# Editing a nanobody against a Flavobacterium DUF4296 protein

The nanobody covers a loop-rich surface of a DUF4296 domain-containing protein from Flavobacterium, where exposed hydrophobic side chains and backbone groups lie beside charged residues.

Target sequence: MKTIMSFLFVLVLSISSYAQEKNITPQNKLQADIKNGTVTLYVLSGIVSSATPADKGFLEKYNVKYHDFGCVIPENIDYYREYNLLVLQYLKKKFGTKWEKDVRKNILGSKEWKTKK

Starting nanobody: QVQLQESGGGLVQAGGSLRLSCAASGRTSSIRIMGWFRKAPGKEREFVAAINLNDGSSYYADSVKGRFAFSRDNAKNTVYLQMNSLKPEDTAVYYCVAFVFEDDDGDSYDVYEYWGQGTQVTVSS

Co-folded model of the target and the binder:
Amino acid sequence: MKTIMSFLFVLVLSISSYAQEKNITPQNKLQADIKNGTVTLYVLSGIVSSATPADKGFLEKYNVKYHDFGCVIPENIDYYREYNLLVLQYLKKKFGTKWEKDVRKNILGSKEWKTKK
Amino acid sequence: QVQLQESGGGLVQAGGSLRLSCAASGRTSSIRIMGWFRKAPGKEREFVAAINLNDGSSYYADSVKGRFAFSRDNAKNTVYLQMNSLKPEDTAVYYCVAFVFEDDDGDSYDVYEYWGQGTQVTVSS
């Protein structure tokens, strides 16, 4: 019966080492967001509000929401560019290319996506 | 490209004021947002303030709200940060940043960051 206890102890340690709030990688964030149904595309629009009715349709079709920083520049903008690119790869794998006509043009990393694919 | 030149830093006693300026040159018509970040020894770089150059709206970190204010002169390429009621905690290197939003053929947008060299602000107690 000691083998069962040892197995559970190792699993708990592994989970806690990835739960560090300060060092969540974009890859780990996406995995958690997929599990929780909270996948997000980040936008830096430079205006007070950028929410549109199309955001609701995108959420309904793909279960992906938007977060717009507006004029509040995030400390590490490249973190959100990397995360967004991973989200786009996830969308392509899950839904093919149909989502591309529906996605906002002004998400962080959109230029890099256009040149990489 | 965009080049930024900060000035106006220096040494000031607590409760004093300084006015930082940031002059932009190069492809300045593409700049939508200008802002300030600061870096103190042993701390991560933090957001201080930003201004939208198209409509003049501004946003401030909570730690400076009510004490710091943007202004700009008649030349649209220069912004100022008036820093009042300065505290020792405001001691840092202050960096100006310009955010350029590139509109490609209408299919995608991206944001490019251009940073100044920084200006030291020191607030003595």

Numbering runs sequentially along each chain and follows no antibody scheme. All structures and outcomes here come from computer modelling, and none is measured.

At the start, binder I33, F37, F47 and F99 gather around target I73, while binder F99, F101 and V111 cover target L44. Binder D110 and E113 form salt bridges with target R81. Each variant is compared with the baseline, the best design so far.

## D105E/G106F

D105E/G106F is expected to hurt binding. Neither CDR3 residue holds a steady target contact in the baseline, and the variant cannot be placed with confidence. A longer acid and a bulky ring may alter the loop's shape, but the contacts offer no explanation.

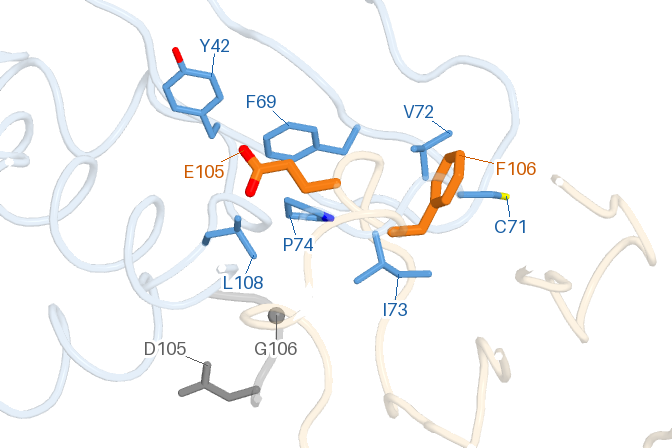
D105E/G106F laid onto the earlier pose near target V72, I73 and P74, with old side chains gray, new ones orange and target residues blue. These views use one predicted model apiece and draw its polar contacts as dashes; the description keeps to bonds found in a majority of the models.

## G106A

With G106A, predicted affinity is essentially unchanged. Alanine, like glycine, makes no lasting contact with the target, so this CDR3 position appears to tolerate a methyl group without gaining from it. The baseline keeps glycine.

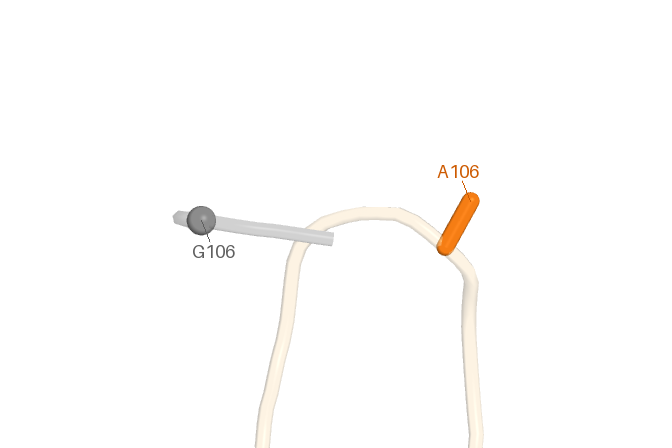
G106A, with the old binder laid onto the new pose and no target residue close enough to draw.

## Y59V/D107W

The calculation disfavors Y59V/D107W. In the baseline, Y59 of CDR2 rests against target V72, and D107 of CDR3 only grazes target K105 and K114. The variant has no reliable pose. Either shortening the tyrosine or replacing an acid near lysines could be responsible, and neither edit is kept.

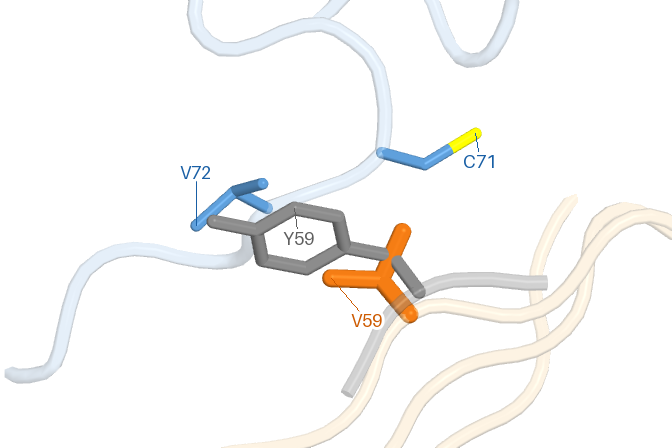
Y59V beside target C71 and V72.

## Y59S/Y112W

Y59S/Y112W is computed to be about neutral. Serine gives up the contact with target V72, while W112 in CDR3 packs against target K111, which tyrosine only brushed. Binder A50 also comes to touch target I73. Gains may offset the loss, and the tyrosine at 59 is apparently replaceable in this combination. The baseline stays.

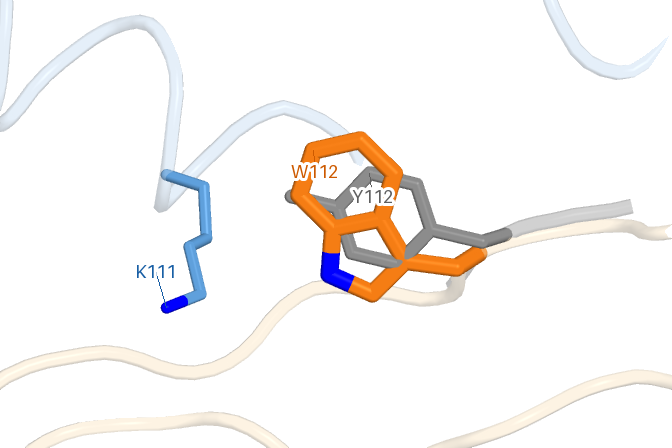
Y112W beside target K111.

## Y59P/F101M

Predicted affinity decreases with Y59P/F101M, and both edits are dropped. They remove the rings that lie on target V72 and on target L44 and S45, and the model finds no convincing arrangement for the complex. Proline may distort the CDR2 backbone, or flexible methionine may cover L44 less well than phenylalanine.

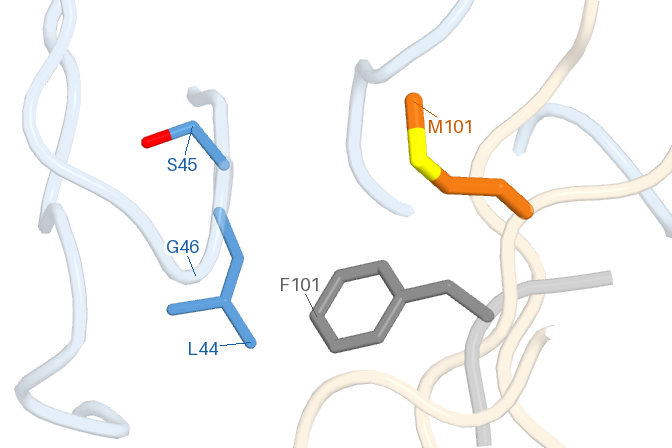
F101M beside target L44, S45 and G46.

## I33F/D110E

I33F/D110E is a poorer predicted binder. Originally I33 of CDR1 packs on target I73 and binder D110 pairs with target R81, but the variant's placement is uncertain. Phenylalanine could crowd the hydrophobic contact, and glutamate moves the charge farther out. Their effects cannot be separated, and the baseline stands.

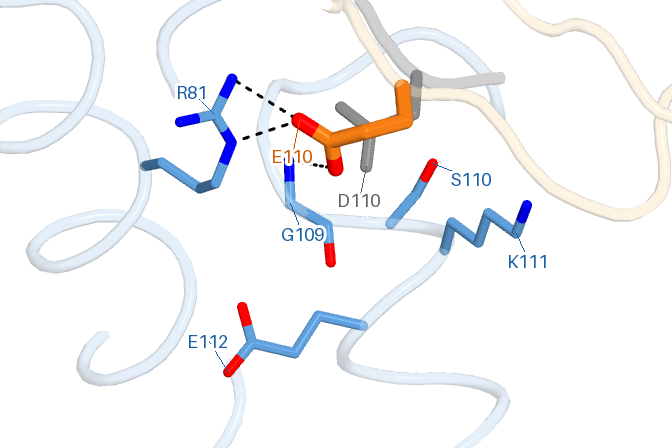
D110E near target R81, S110 and K111.

## Y59I

Y59I on its own is computed to be unfavorable and is set aside. Although isoleucine is hydrophobic, no dependable pose remains to show it taking over the contact with target V72. Valine and proline also appear in disfavored variants, whereas serine appears in a neutral one. This suggests that the position suits polar groups better than compact, rigid hydrocarbons.

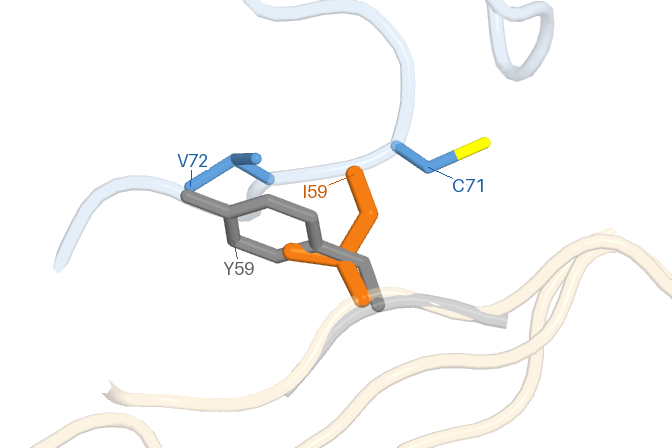
Y59I laid onto the earlier pose beside target C71 and V72.

## R32I/I33W

The CDR1 pair R32I/I33W is expected to hurt. Baseline R32 hydrogen-bonds to the backbone of target S45, and I33 touches target I73. The variant has no well-defined binding mode and is discarded. Isoleucine has no side-chain hydrogen-bond donor, and tryptophan, like phenylalanine before it, may be too large for position 33.

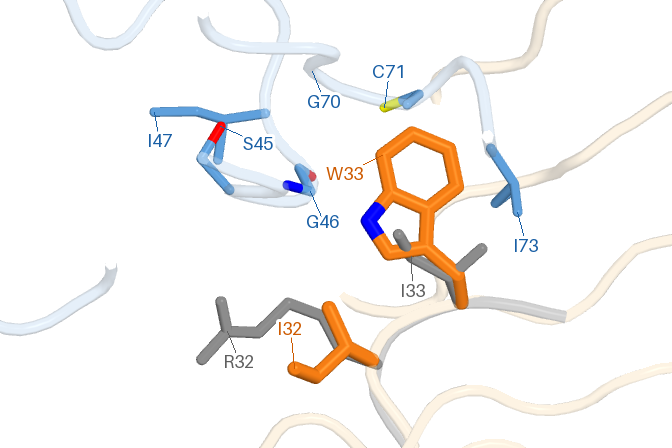
R32I/I33W laid onto the earlier pose near target S45, G46 and I73.

## D107Y/V111W

For D107Y/V111W, predicted affinity falls, so the baseline is retained. Binder D107 is peripheral, but V111 packs on target L44 and L108 and makes a backbone hydrogen bond with target R81. The model cannot settle the variant on the target, perhaps because tryptophan overfills the space that valine occupies.

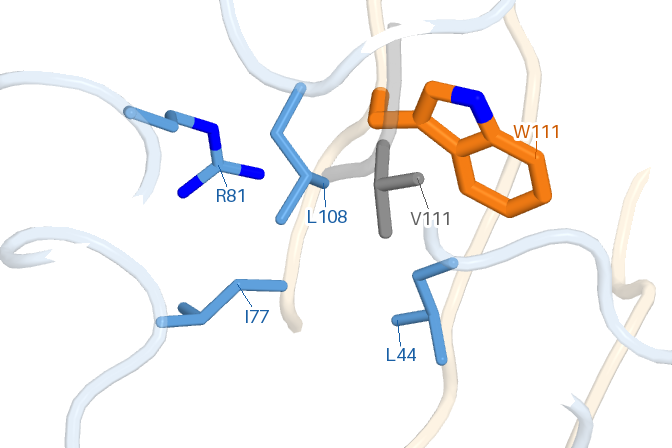
V111W laid onto the earlier pose among target L44, I77, R81 and L108.

## G106F/Y109F

G106F/Y109F is disfavored by the calculation and left behind. Binder G106 has no steady partner, and Y109 only skims target K105, N106, S110 and K111, yet the pose becomes unreliable. Both variants containing G106F fare poorly while G106A is tolerated, which hints that bulk disturbs this loop, though the phenylalanine is never tested alone.

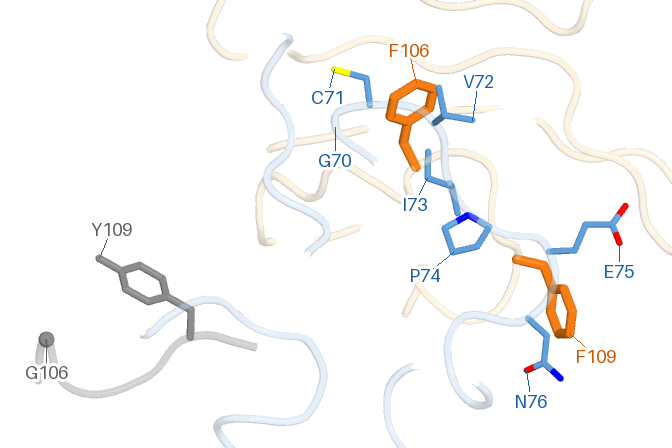
G106F/Y109F laid onto the earlier pose near the target stretch from G70 to N76.

## F99R/D110Y

F99R/D110Y gives a poorer predicted binder and is not adopted. Binder F99 spans target L44 and I73, and D110 pairs with target R81. No trustworthy pose survives their replacement. Placing a charge against hydrophobic side chains is a plausible cost, although the tyrosine could also contribute.

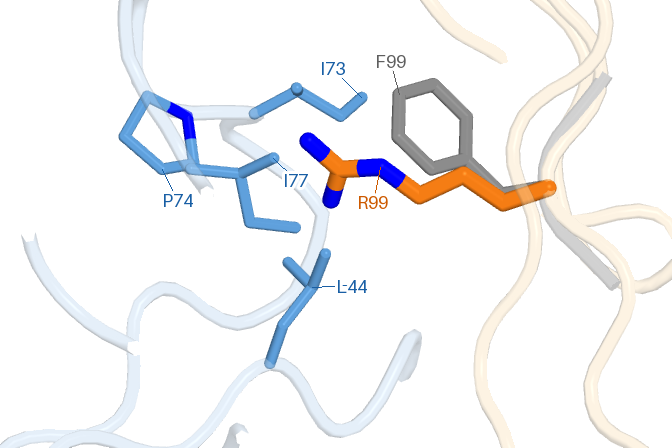
F99R laid onto the earlier pose near target L44, I73, P74 and I77.

## V111I/E113Q

V111I/E113Q is computed to be unfavorable, leaving the baseline in place. Isoleucine enlarges the residue against target L44 and L108. Glutamine removes a charge that sits uncomfortably near target D78 but also forms a salt bridge with target R81. With the variant's pose in doubt, crowding and loss of that bridge both remain possible causes.

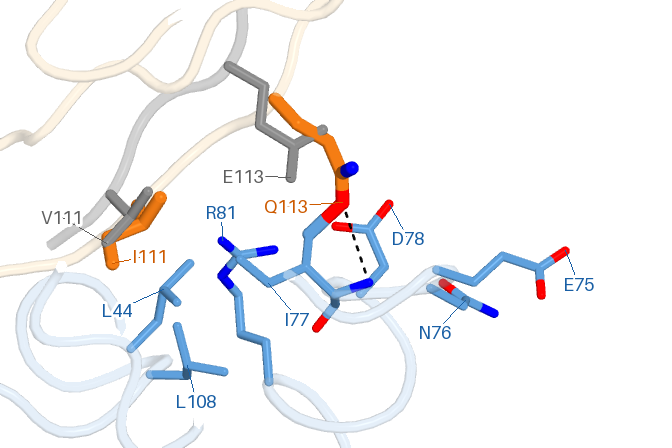
V111I/E113Q near target L44, D78, R81 and L108.

## D110G

Predicted affinity increases with D110G, which becomes the baseline. The salt bridge from this position to target R81 disappears, and glycine only lightly touches target K105 and N106. These contacts do not explain the gain. Glycine may let CDR3 adopt a better-fitting shape, a freedom that glutamate and tyrosine would not provide.

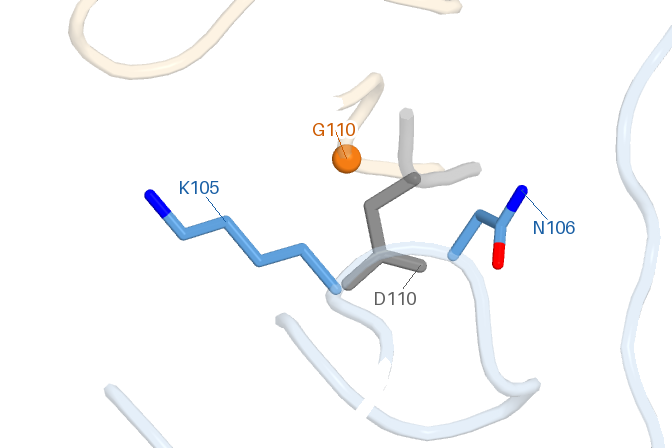
D110G near target K105 and N106, with the old binder laid onto the new pose.

## I33L/Y59R

Added to D110G, I33L/Y59R is favored by the calculation and carried forward. In the baseline, binder I33 packs on target C71 and I73. Leucine keeps both and also reaches target L44, without the bulk of an aromatic ring.

Binder Y59, in this baseline, rests on target V72 and hydrogen-bonds to the backbone of target C71 and I73. Arginine retains the bond to I73 and adds a salt bridge with target E75, consistent with a preference for polar groups here. Either edit, or both, could supply the gain.

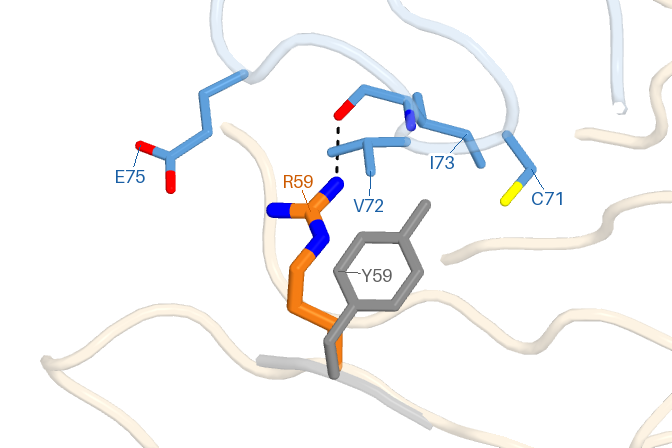
Y59R beside target C71, V72, I73 and E75.

## Y109K/Y112D

Y109K/Y112D is expected to help, and both edits join the baseline. Binder K109 grazes target K105 and N106 just as tyrosine did, and D112 takes over the packing against target K111. An acid could suit this lysine-rich edge, but no salt bridge appears, and the similar contacts leave the improvement unexplained.

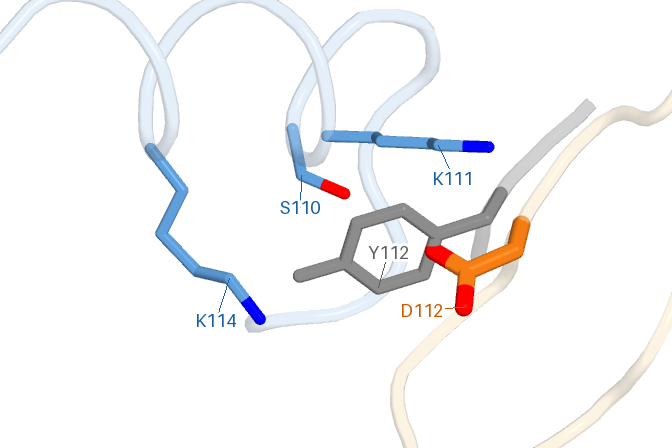
Y112D near target S110, K111 and K114.

## D112A

D112A leaves predicted affinity about where it was. Alanine makes only a glancing contact with target K111, so neither the charge nor the closer packing of aspartate seems essential. The baseline keeps D112.

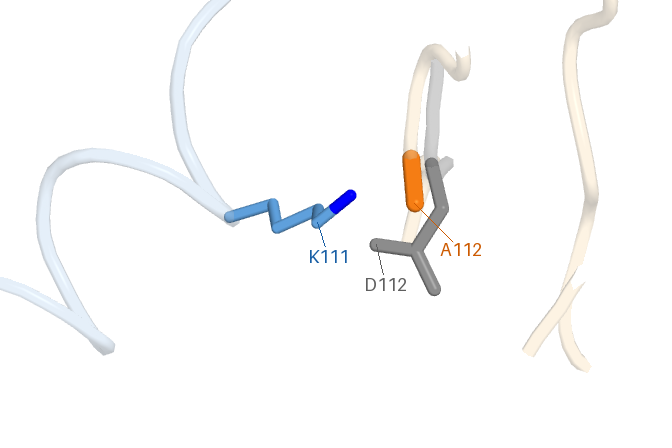
D112A beside target K111.

## The resulting design

The best design carries I33L/Y59R/Y109K/D110G/Y112D. It is a far better predicted binder than the starting nanobody, although confidence in its modelled interface is only moderate.

Final nanobody: QVQLQESGGGLVQAGGSLRLSCAASGRTSSIRLMGWFRKAPGKEREFVAAINLNDGSSRYADSVKGRFAFSRDNAKNTVYLQMNSLKPEDTAVYYCVAFVFEDDDGDSKGVDEYWGQGTQVTVSS

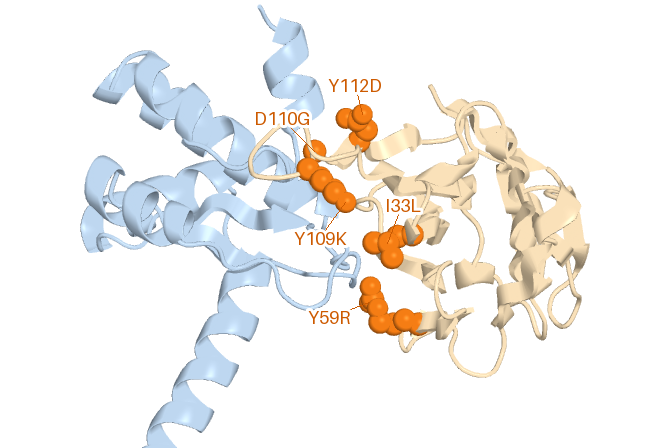
The whole final complex, with the target pale blue, the binder pale orange and side chains that differ from the start as orange spheres.

## What this target wants

The predictions favor hydrophobic cover for target L44, I73 and I77. Binder L33, F99 and F101 share L44, and L33 and F99 also meet I73. Framework F37 spans I73 and I77, with framework W115 also against I77. The favored arrangement has a medium aliphatic side chain at 33 and aromatic rings at 99 and 101.

Around this patch, the modelled interface pairs polar groups. Binder R59 lies on target V72, bonds to the I73 backbone and pairs with target E75, while binder R32 bonds to the backbone of target G46. Binder E113 pairs with target R81, and framework R45 pairs with target D78, despite also lying near the positive R81.

In CDR3, the calculation favors glycine at 110 over a second acid aimed at R81, and it accepts small residues at 106 and 112. It disfavors isoleucine at 59. From paired edits, and so less certainly, it also argues against valine or proline at 59, aromatic bulk at 33, 106, 107 or 111, a charge at 99, and loss of the acid at 113.